Biochemist: This site on a low molecular weight phosphotyrosine protein phosphatase from Brachionus mixes acidic and basic side chains with hydrophobic patches and exposed loop backbone. How does a nanobody cover such a surface without stranding polar groups?

The target is: MTKHSVLFVCLGNICRSPMGEAILHDLATKQGVRDNWLIDSAGTGGHEAGSRIYSGAQRVLKKYGINYEHIARQITPQDFDKFDLILGFDVDNIRNLERIKPKNSKAEIKLVNFFNEKRKNKNIEDPWYPDTNQAFEAVYTDCLEACKTLLNEYK

The starting nanobody is: QVQLVESGGGLAQAGGSLRLSCAASGRTDSISVMAWFRQPPGKEREFVAAGLWIIDRTYYADSVKGRFTISRDNAKNTVYLQMNSLKPEDTAVYYCAAIDIDRDSGGGKFDYWGQGTQVTVSS

Predicted complex (target, then binder):
Amino acid sequence: MTKHSVLFVCLGNICRSPMGEAILHDLATKQGVRDNWLIDSAGTGGHEAGSRIYSGAQRVLKKYGINYEHIARQITPQDFDKFDLILGFDVDNIRNLERIKPKNSKAEIKLVNFFNEKRKNKNIEDPWYPDTNQAFEAVYTDCLEACKTLLNEYK
Amino acid sequence: QVQLVESGGGLAQAGGSLRLSCAASGRTDSISVMAWFRQPPGKEREFVAAGLWIIDRTYYADSVKGRFTISRDNAKNTVYLQMNSLKPEDTAVYYCAAIDIDRDSGGGKFDYWGQGTQVTVSS
């Protein structure tokens, strides 16, 4: 039975948010608790709907042994009822999520790095524009630390 | 390589049903996603539904959610789209597409595409 629900949200849902989803899914699976979790990702924009995970993000995930796929989608009002915890990657993501959150929703909106003690509440920068391995590695590193904390706190 | 062949298209009345099939052949062991897209007359191709085999999950465009169901056979070589409660707006050429986990076609595009099957829904 699902005990925890988390939605990762960035702008396009092809780089940062699928990486967060994939990393948490992988860690939860390795710890044998995957069935307790509903894990997904979405974008604040809809322009990439139907797209696969971006090649730069896939390359880093595969480097760390994570085989994952996701199909980009735009966040909907129903997501705020379905997911208890909604995580943005930067302050623009948070601002957009707060703007669209339904008035009666109890979903908590936080930064991914709220859960990363080494980079508490710092932005995870959009790797799309630099489009370098280093940019995607930085996303992976922050997401890994945050996801470890999530699993430890939400057993 | 992989070949995708769609079938099951045709004419339906509003409120009716059709079932599309997509058969995959060739080197299919690394196919991780199979999906349906459609191109309505005079419009750009749009996403309809996807089955993600690694995490056993399905996604649907909002316009078809609750009416369409994507599924597959046990051999994972054929994917289906069950289309219920059809509307004239569902009229389009429907394309099957697939992602090979070992490839990247760039720009977020799927690696393999079928030739399409016409679905026409009359009022």

Structural biologist: All the structures and binding effects here come from computer prediction, not measurement. Numbering is sequential along each chain, with no antibody scheme. At the start, binder Val33, Phe47, Leu52, Tyr59 and Phe110 gather around target Ile71. Binder Arg57 forms salt bridges with target Glu21 and Asp40, and binder Asp111 with target Arg52. Each variant is compared with the reference, the best design so far.

Biochemist: What does L52I+D102L do?

Structural biologist: Predicted affinity is essentially unchanged, so the reference stays. In CDR2, isoleucine lies against target Glu69, His70 and Ile71 just as leucine does. In CDR3, Asp102 only grazes target Lys62, and Leu102 finds no lasting partner.

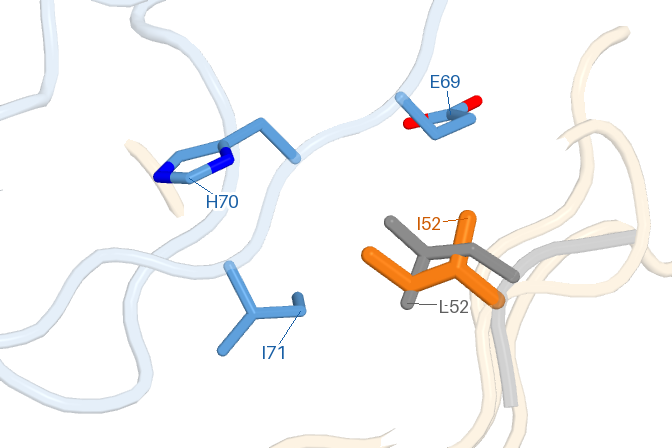
L52I beside target Glu69, His70 and Ile71, with the old side chain gray, the new one orange and target residues blue. In every panel, a dashed line is a polar contact in that particular model; the discussion ignores those that don't recur across predictions.

Biochemist: And the charge reversal K109D?

Structural biologist: The modelled interface holds about level, and the replacement is not kept. This CDR3 residue goes from brushing target Arg52 to hydrogen bonding with it, but through the binder's backbone, with no salt bridge.

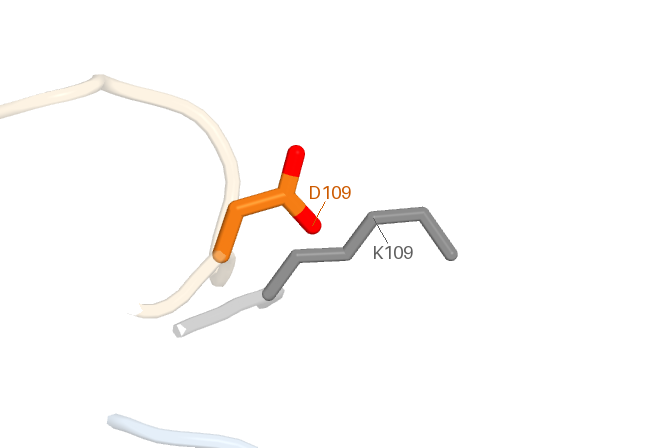
K109D, with no target residue near enough to be drawn.

Biochemist: What about L52F+R57L?

Structural biologist: Predicted affinity falls sharply, and no reliable binding pose emerges. Leucine cannot reproduce the salt bridges of CDR2's Arg57 or its hydrogen bond to the backbone of target Ile39. Phenylalanine might also crowd the loop around target His70, so either replacement could be responsible.

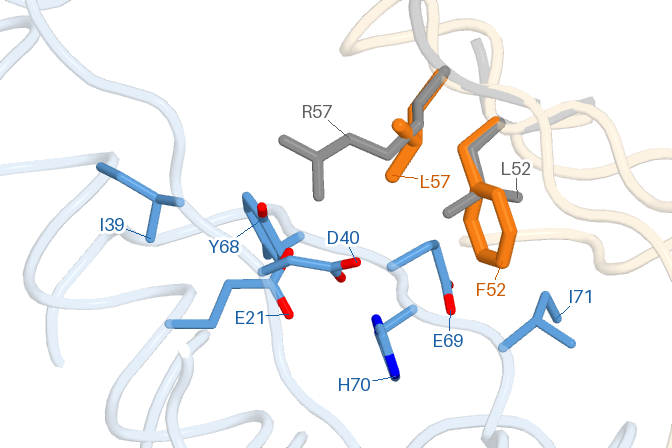
L52F+R57L laid onto the reference pose, near target Glu21, Asp40 and Glu69 to Ile71.

Biochemist: How does F110Y fare?

Structural biologist: The modelled interface improves, making this the reference. In CDR3, Phe110 rests on target Ile71, whereas Tyr110 hydrogen bonds to the backbone of target Gly50. The added hydroxyl probably anchors the ring to that loop. Binder Phe47 gains contact with target Ala49 and binder Ala50 with Ile71, although binder Ile54 and Ile55 lose some packing.

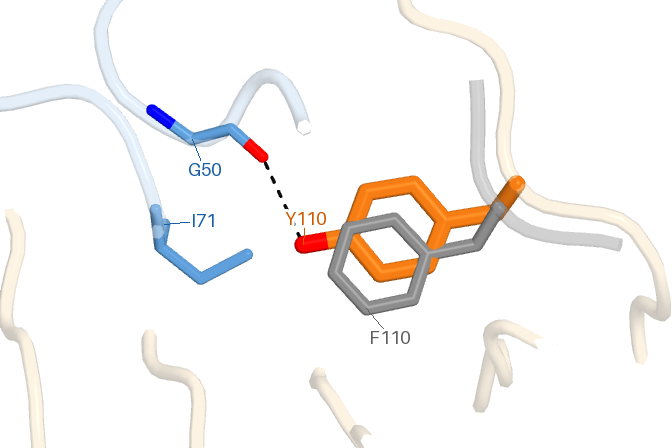
F110Y beside target Gly50 and Ile71.

Biochemist: And removing a hydroxyl, with Y59F?

Structural biologist: That is expected to reduce affinity, so tyrosine stays. The CDR2 ring still meets target Ile71 and adds His70, but binder Arg57 loses its hydrogen bond to the Ile39 backbone. Tyr59 hydrogen bonds to target Asp40 and His70 in the starting design, though not in this reference, so a role for its hydroxyl in organizing this corner is only a possibility.

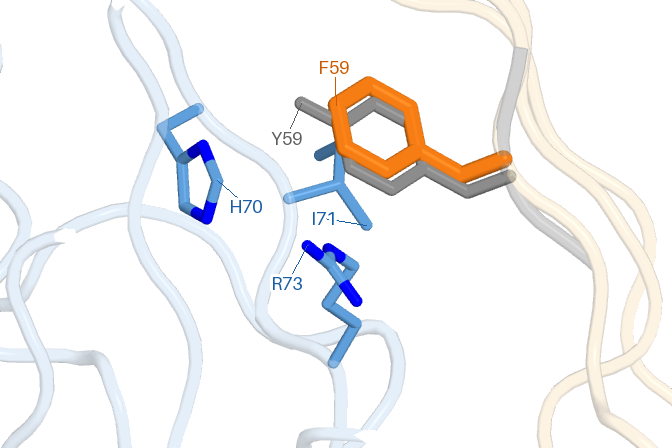
Y59F beside target His70, Ile71 and Arg73.

Biochemist: What happens with R57N+G107F?

Structural biologist: The modelled interface deteriorates badly. Asparagine, short and neutral, keeps none of Arg57's contacts. In CDR3, Gly107 skims target Tyr54 and Ser55, while Phe107 reaches target Trp128. The lost salt bridges plausibly outweigh that aromatic contact, though replacing a flexible glycine could carry its own cost.

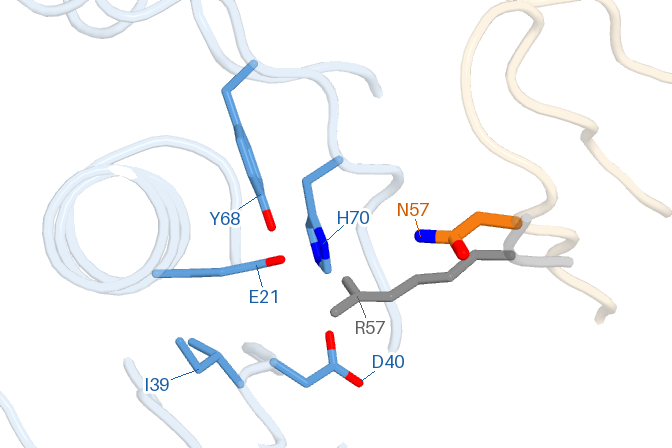
R57N near target Glu21, Ile39 and Asp40.

Biochemist: And R57Y+S105R?

Structural biologist: A large fall in predicted affinity, with no dependable pose. Tyrosine offers the target's acids no positive charge. The new arginine is over in CDR3, where Ser105 has no stable target contact, and evidently does not compensate.

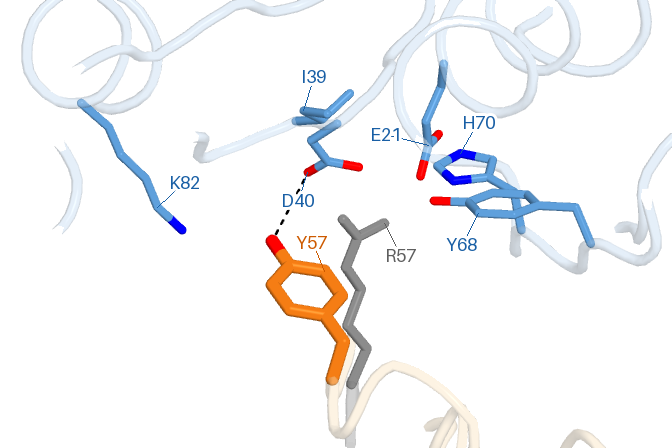
R57Y near target Glu21, Ile39, Asp40 and His70.

Biochemist: What does A50W give?

Structural biologist: It is expected to reduce affinity greatly, and the complex can no longer be placed with confidence. Binder Ala50, in CDR2, sits directly against target Ile71. I infer that there is room for a methyl group there, but not an indole.

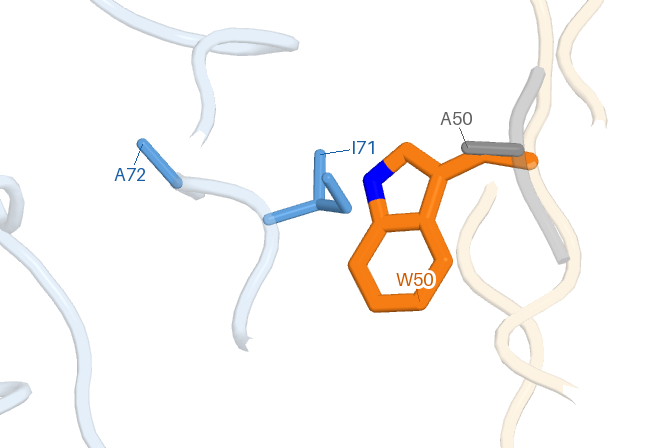
A50W beside target Ile71 and Ala72.

Biochemist: How about R57M+D104Y?

Structural biologist: Predicted affinity falls steeply. Methionine is long but uncharged, and merely grazes target Asp40. In CDR3, Asp104 has only glancing contact with target Ser55 and Arg59, while Tyr104 lies along Gln58, Arg59 and Lys62. Extra packing there apparently cannot make up for the missing charge pairs, although the replacements are not separated.

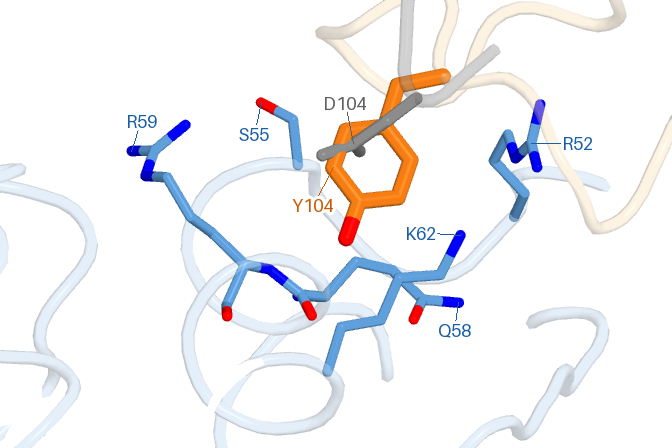
D104Y near target Ser55, Gln58, Arg59 and Lys62.

Biochemist: And R57K+Y59D?

Structural biologist: The modelled interface is about as good as before, so the reference stands. Lysine keeps the salt bridge to target Asp40, though not the contacts with Glu21 and Ile39, which suggests that positive charge is the main requirement. Asp59 hardly reaches target Ile71, while binder Ile55 regains target His25 and Tyr68. The contacts do not settle why losing the ring is tolerated here.

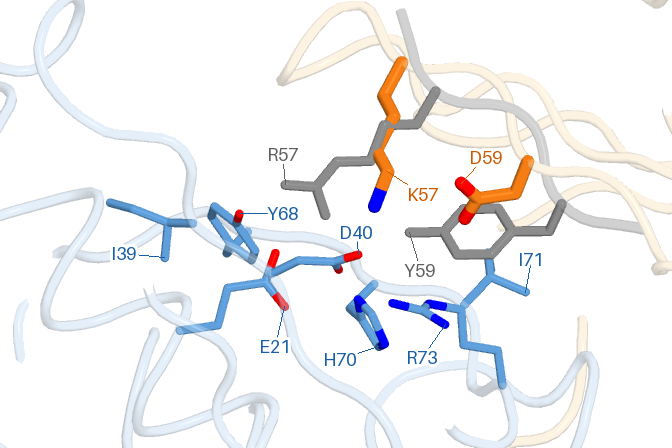
R57K+Y59D near target Glu21, Asp40, His70 and Ile71.

Biochemist: What comes of A50I+D104E?

Structural biologist: The modelled interface deteriorates severely, leaving no trustworthy pose. Glutamate only lengthens an acid with little target contact, whereas isoleucine adds branched bulk against target Ile71. Given the tryptophan result, I suspect binder position 50.

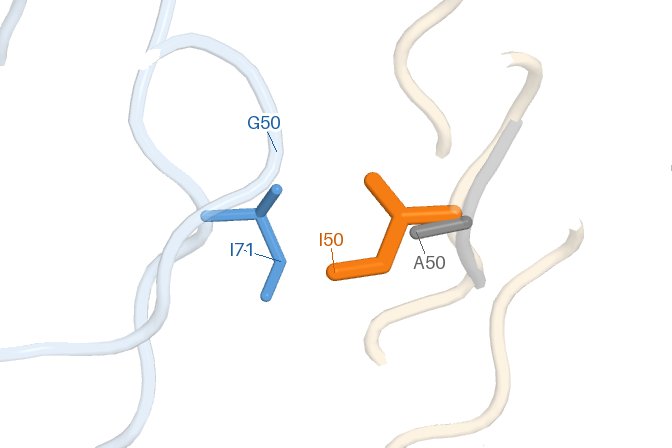
A50I laid onto the reference pose, beside target Gly50 and Ile71.

Biochemist: What about G108H+K109D?

Structural biologist: Predicted affinity rises, and both replacements enter the reference. Gly108 only skims target Ser51 and Arg52. His108 nestles against target Ile14, Ser51, Tyr54 and Trp128, and makes a backbone-to-backbone hydrogen bond with Arg52, while binder Gly107 makes one with target Ser55. Asp109 stays marginal, and K109D alone makes little difference on the starting design. The gain therefore probably comes from an imidazole filling a partly aromatic patch that glycine leaves empty.

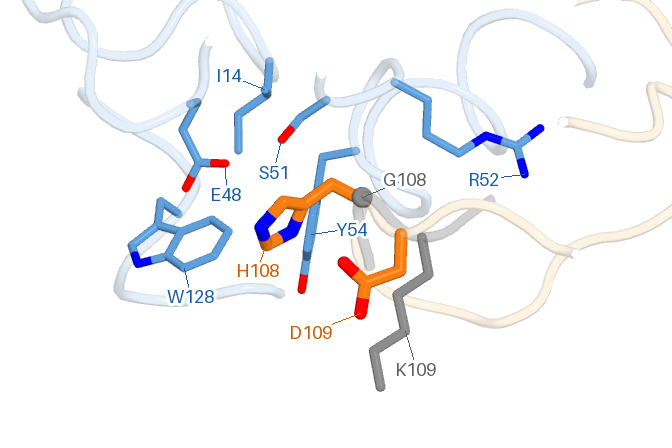
G108H+K109D near target Ile14, Ser51, Arg52, Tyr54 and Trp128.

Biochemist: And L52Q?

Structural biologist: It is expected to enhance affinity substantially, and becomes the reference. By now binder Leu52 packs only against target Glu69. Glutamine preserves that contact and adds a hydrogen bond to the Glu69 backbone, which neither leucine's nor isoleucine's side chain can make. Binder Ser32 and Val33 in CDR1 also re-engage Glu69, and Ile54 meets target Tyr68. The amide seems to satisfy exposed backbone and help seat both binder loops.

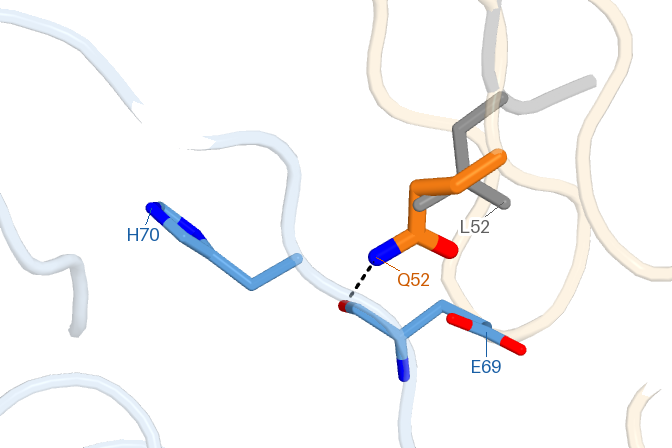
L52Q beside target Glu69 and His70.

Biochemist: What does I99Y+D100E do?

Structural biologist: Predicted affinity falls, so neither CDR3 replacement is kept. Tyr99 retains isoleucine's packing on target Arg52, reaches Ile71 and hydrogen bonds to Glu69. Position 100 goes from grazing Arg52 to bonding with it through the binder's backbone. But binder Ser32 and Val33 lose Glu69, so the tyrosine may be displacing useful CDR1 contacts.

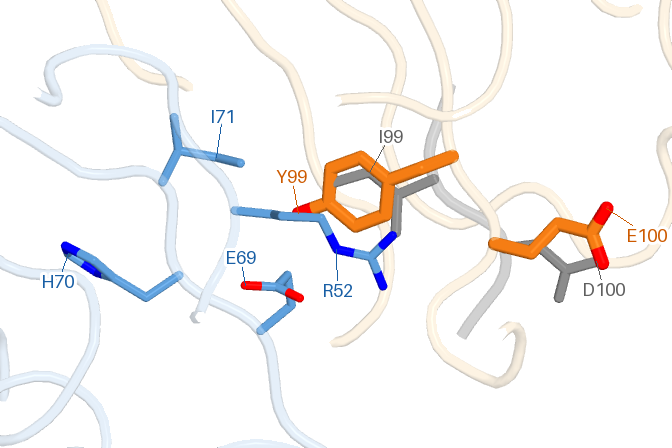
I99Y+D100E near target Arg52, Glu69, His70 and Ile71.

Biochemist: And D111G?

Structural biologist: The modelled interface deteriorates, and aspartate stays. Glycine gives up the salt bridge to target Arg52. Other CDR3 residues hydrogen bond to that arginine instead, but binder Asp104 loses a salt bridge to target Arg59, and Gly107 lets go of target Ser55. Asp111 appears to hold the loop in register as well as pairing a charge.

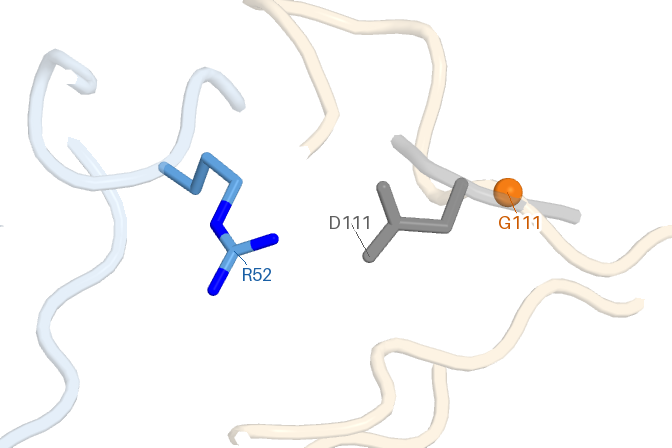
D111G beside target Arg52.

Biochemist: How does A50L+R103Y fare?

Structural biologist: Predicted affinity falls a long way, and the pose becomes uncertain. Arg103 in CDR3 only brushes target Arg52 and Lys62, while Ala50 abuts target Ile71. Crowding by leucine would fit the other enlargements at position 50, though Tyr103 may contribute.

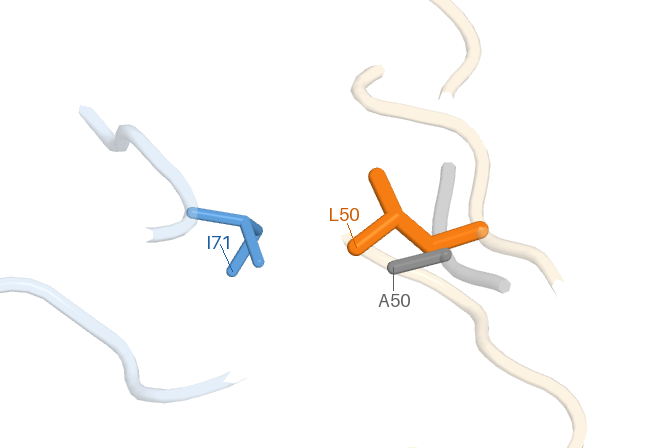
A50L beside target Ile71.

Biochemist: What about Y59N?

Structural biologist: It is expected to reduce affinity, so the reference is unchanged. Asparagine keeps target Ile71 but loses His70. Binder Gln52 shifts its contacts from target Glu69 toward His70 and Ile71, and Ser32 loses Glu69. Tyrosine may help keep its neighbours in place, although the neutral R57K+Y59D variant shows that it is not always needed.

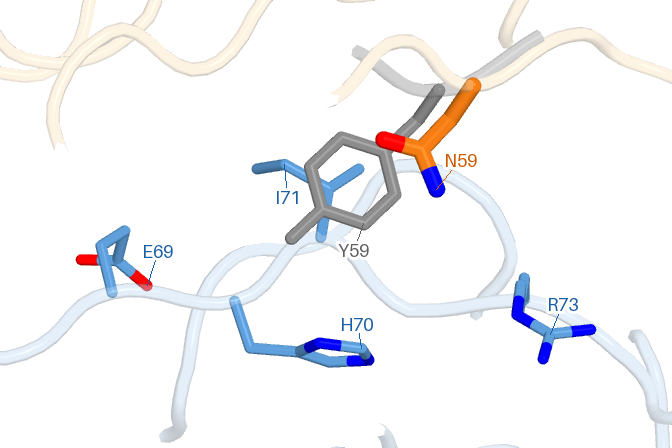
Y59N near target Glu69, His70, Ile71 and Arg73.

Biochemist: Which design comes out best overall?

Structural biologist: The one carrying L52Q+G108H+K109D+F110Y. Its interface is confidently modelled, and its predicted affinity is far above that of the start.

Its sequence is: QVQLVESGGGLAQAGGSLRLSCAASGRTDSISVMAWFRQPPGKEREFVAAGQWIIDRTYYADSVKGRFTISRDNAKNTVYLQMNSLKPEDTAVYYCAAIDIDRDSGGHDYDYWGQGTQVTVSS

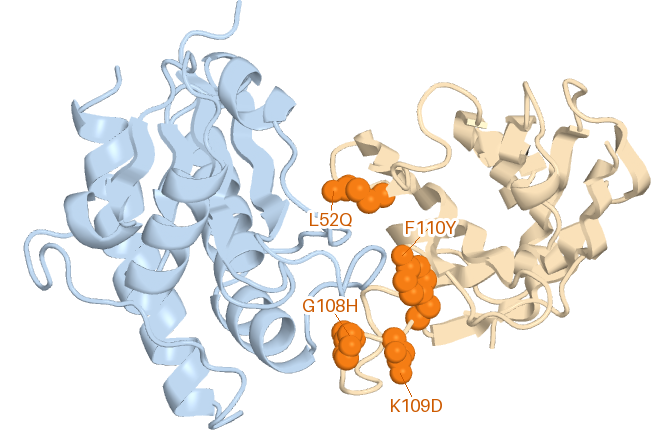
The whole final complex, with the target pale blue, the binder pale orange and side chains that differ from the start as orange spheres.

Biochemist: So what does this target want from a binder?

Structural biologist: The predictions favor polar groups that meet its loop backbone: binder Gln52 at target Glu69, and binder Tyr110 at target Gly50. They favor histidine at binder position 108, against target Ile14 and Tyr54. They also favor matched charges, with a cation at binder 57 facing target Asp40 and Glu21, and an acid at binder 111 facing target Arg52. Around target Ile71, they favor a small residue at binder 50, with the packing from Val33 and Phe47 retained and tyrosine preferred over phenylalanine or asparagine at 59. What they argue against is bulk at binder 50, a neutral side chain at 57, and new contacts that come at the expense of those around target Glu69.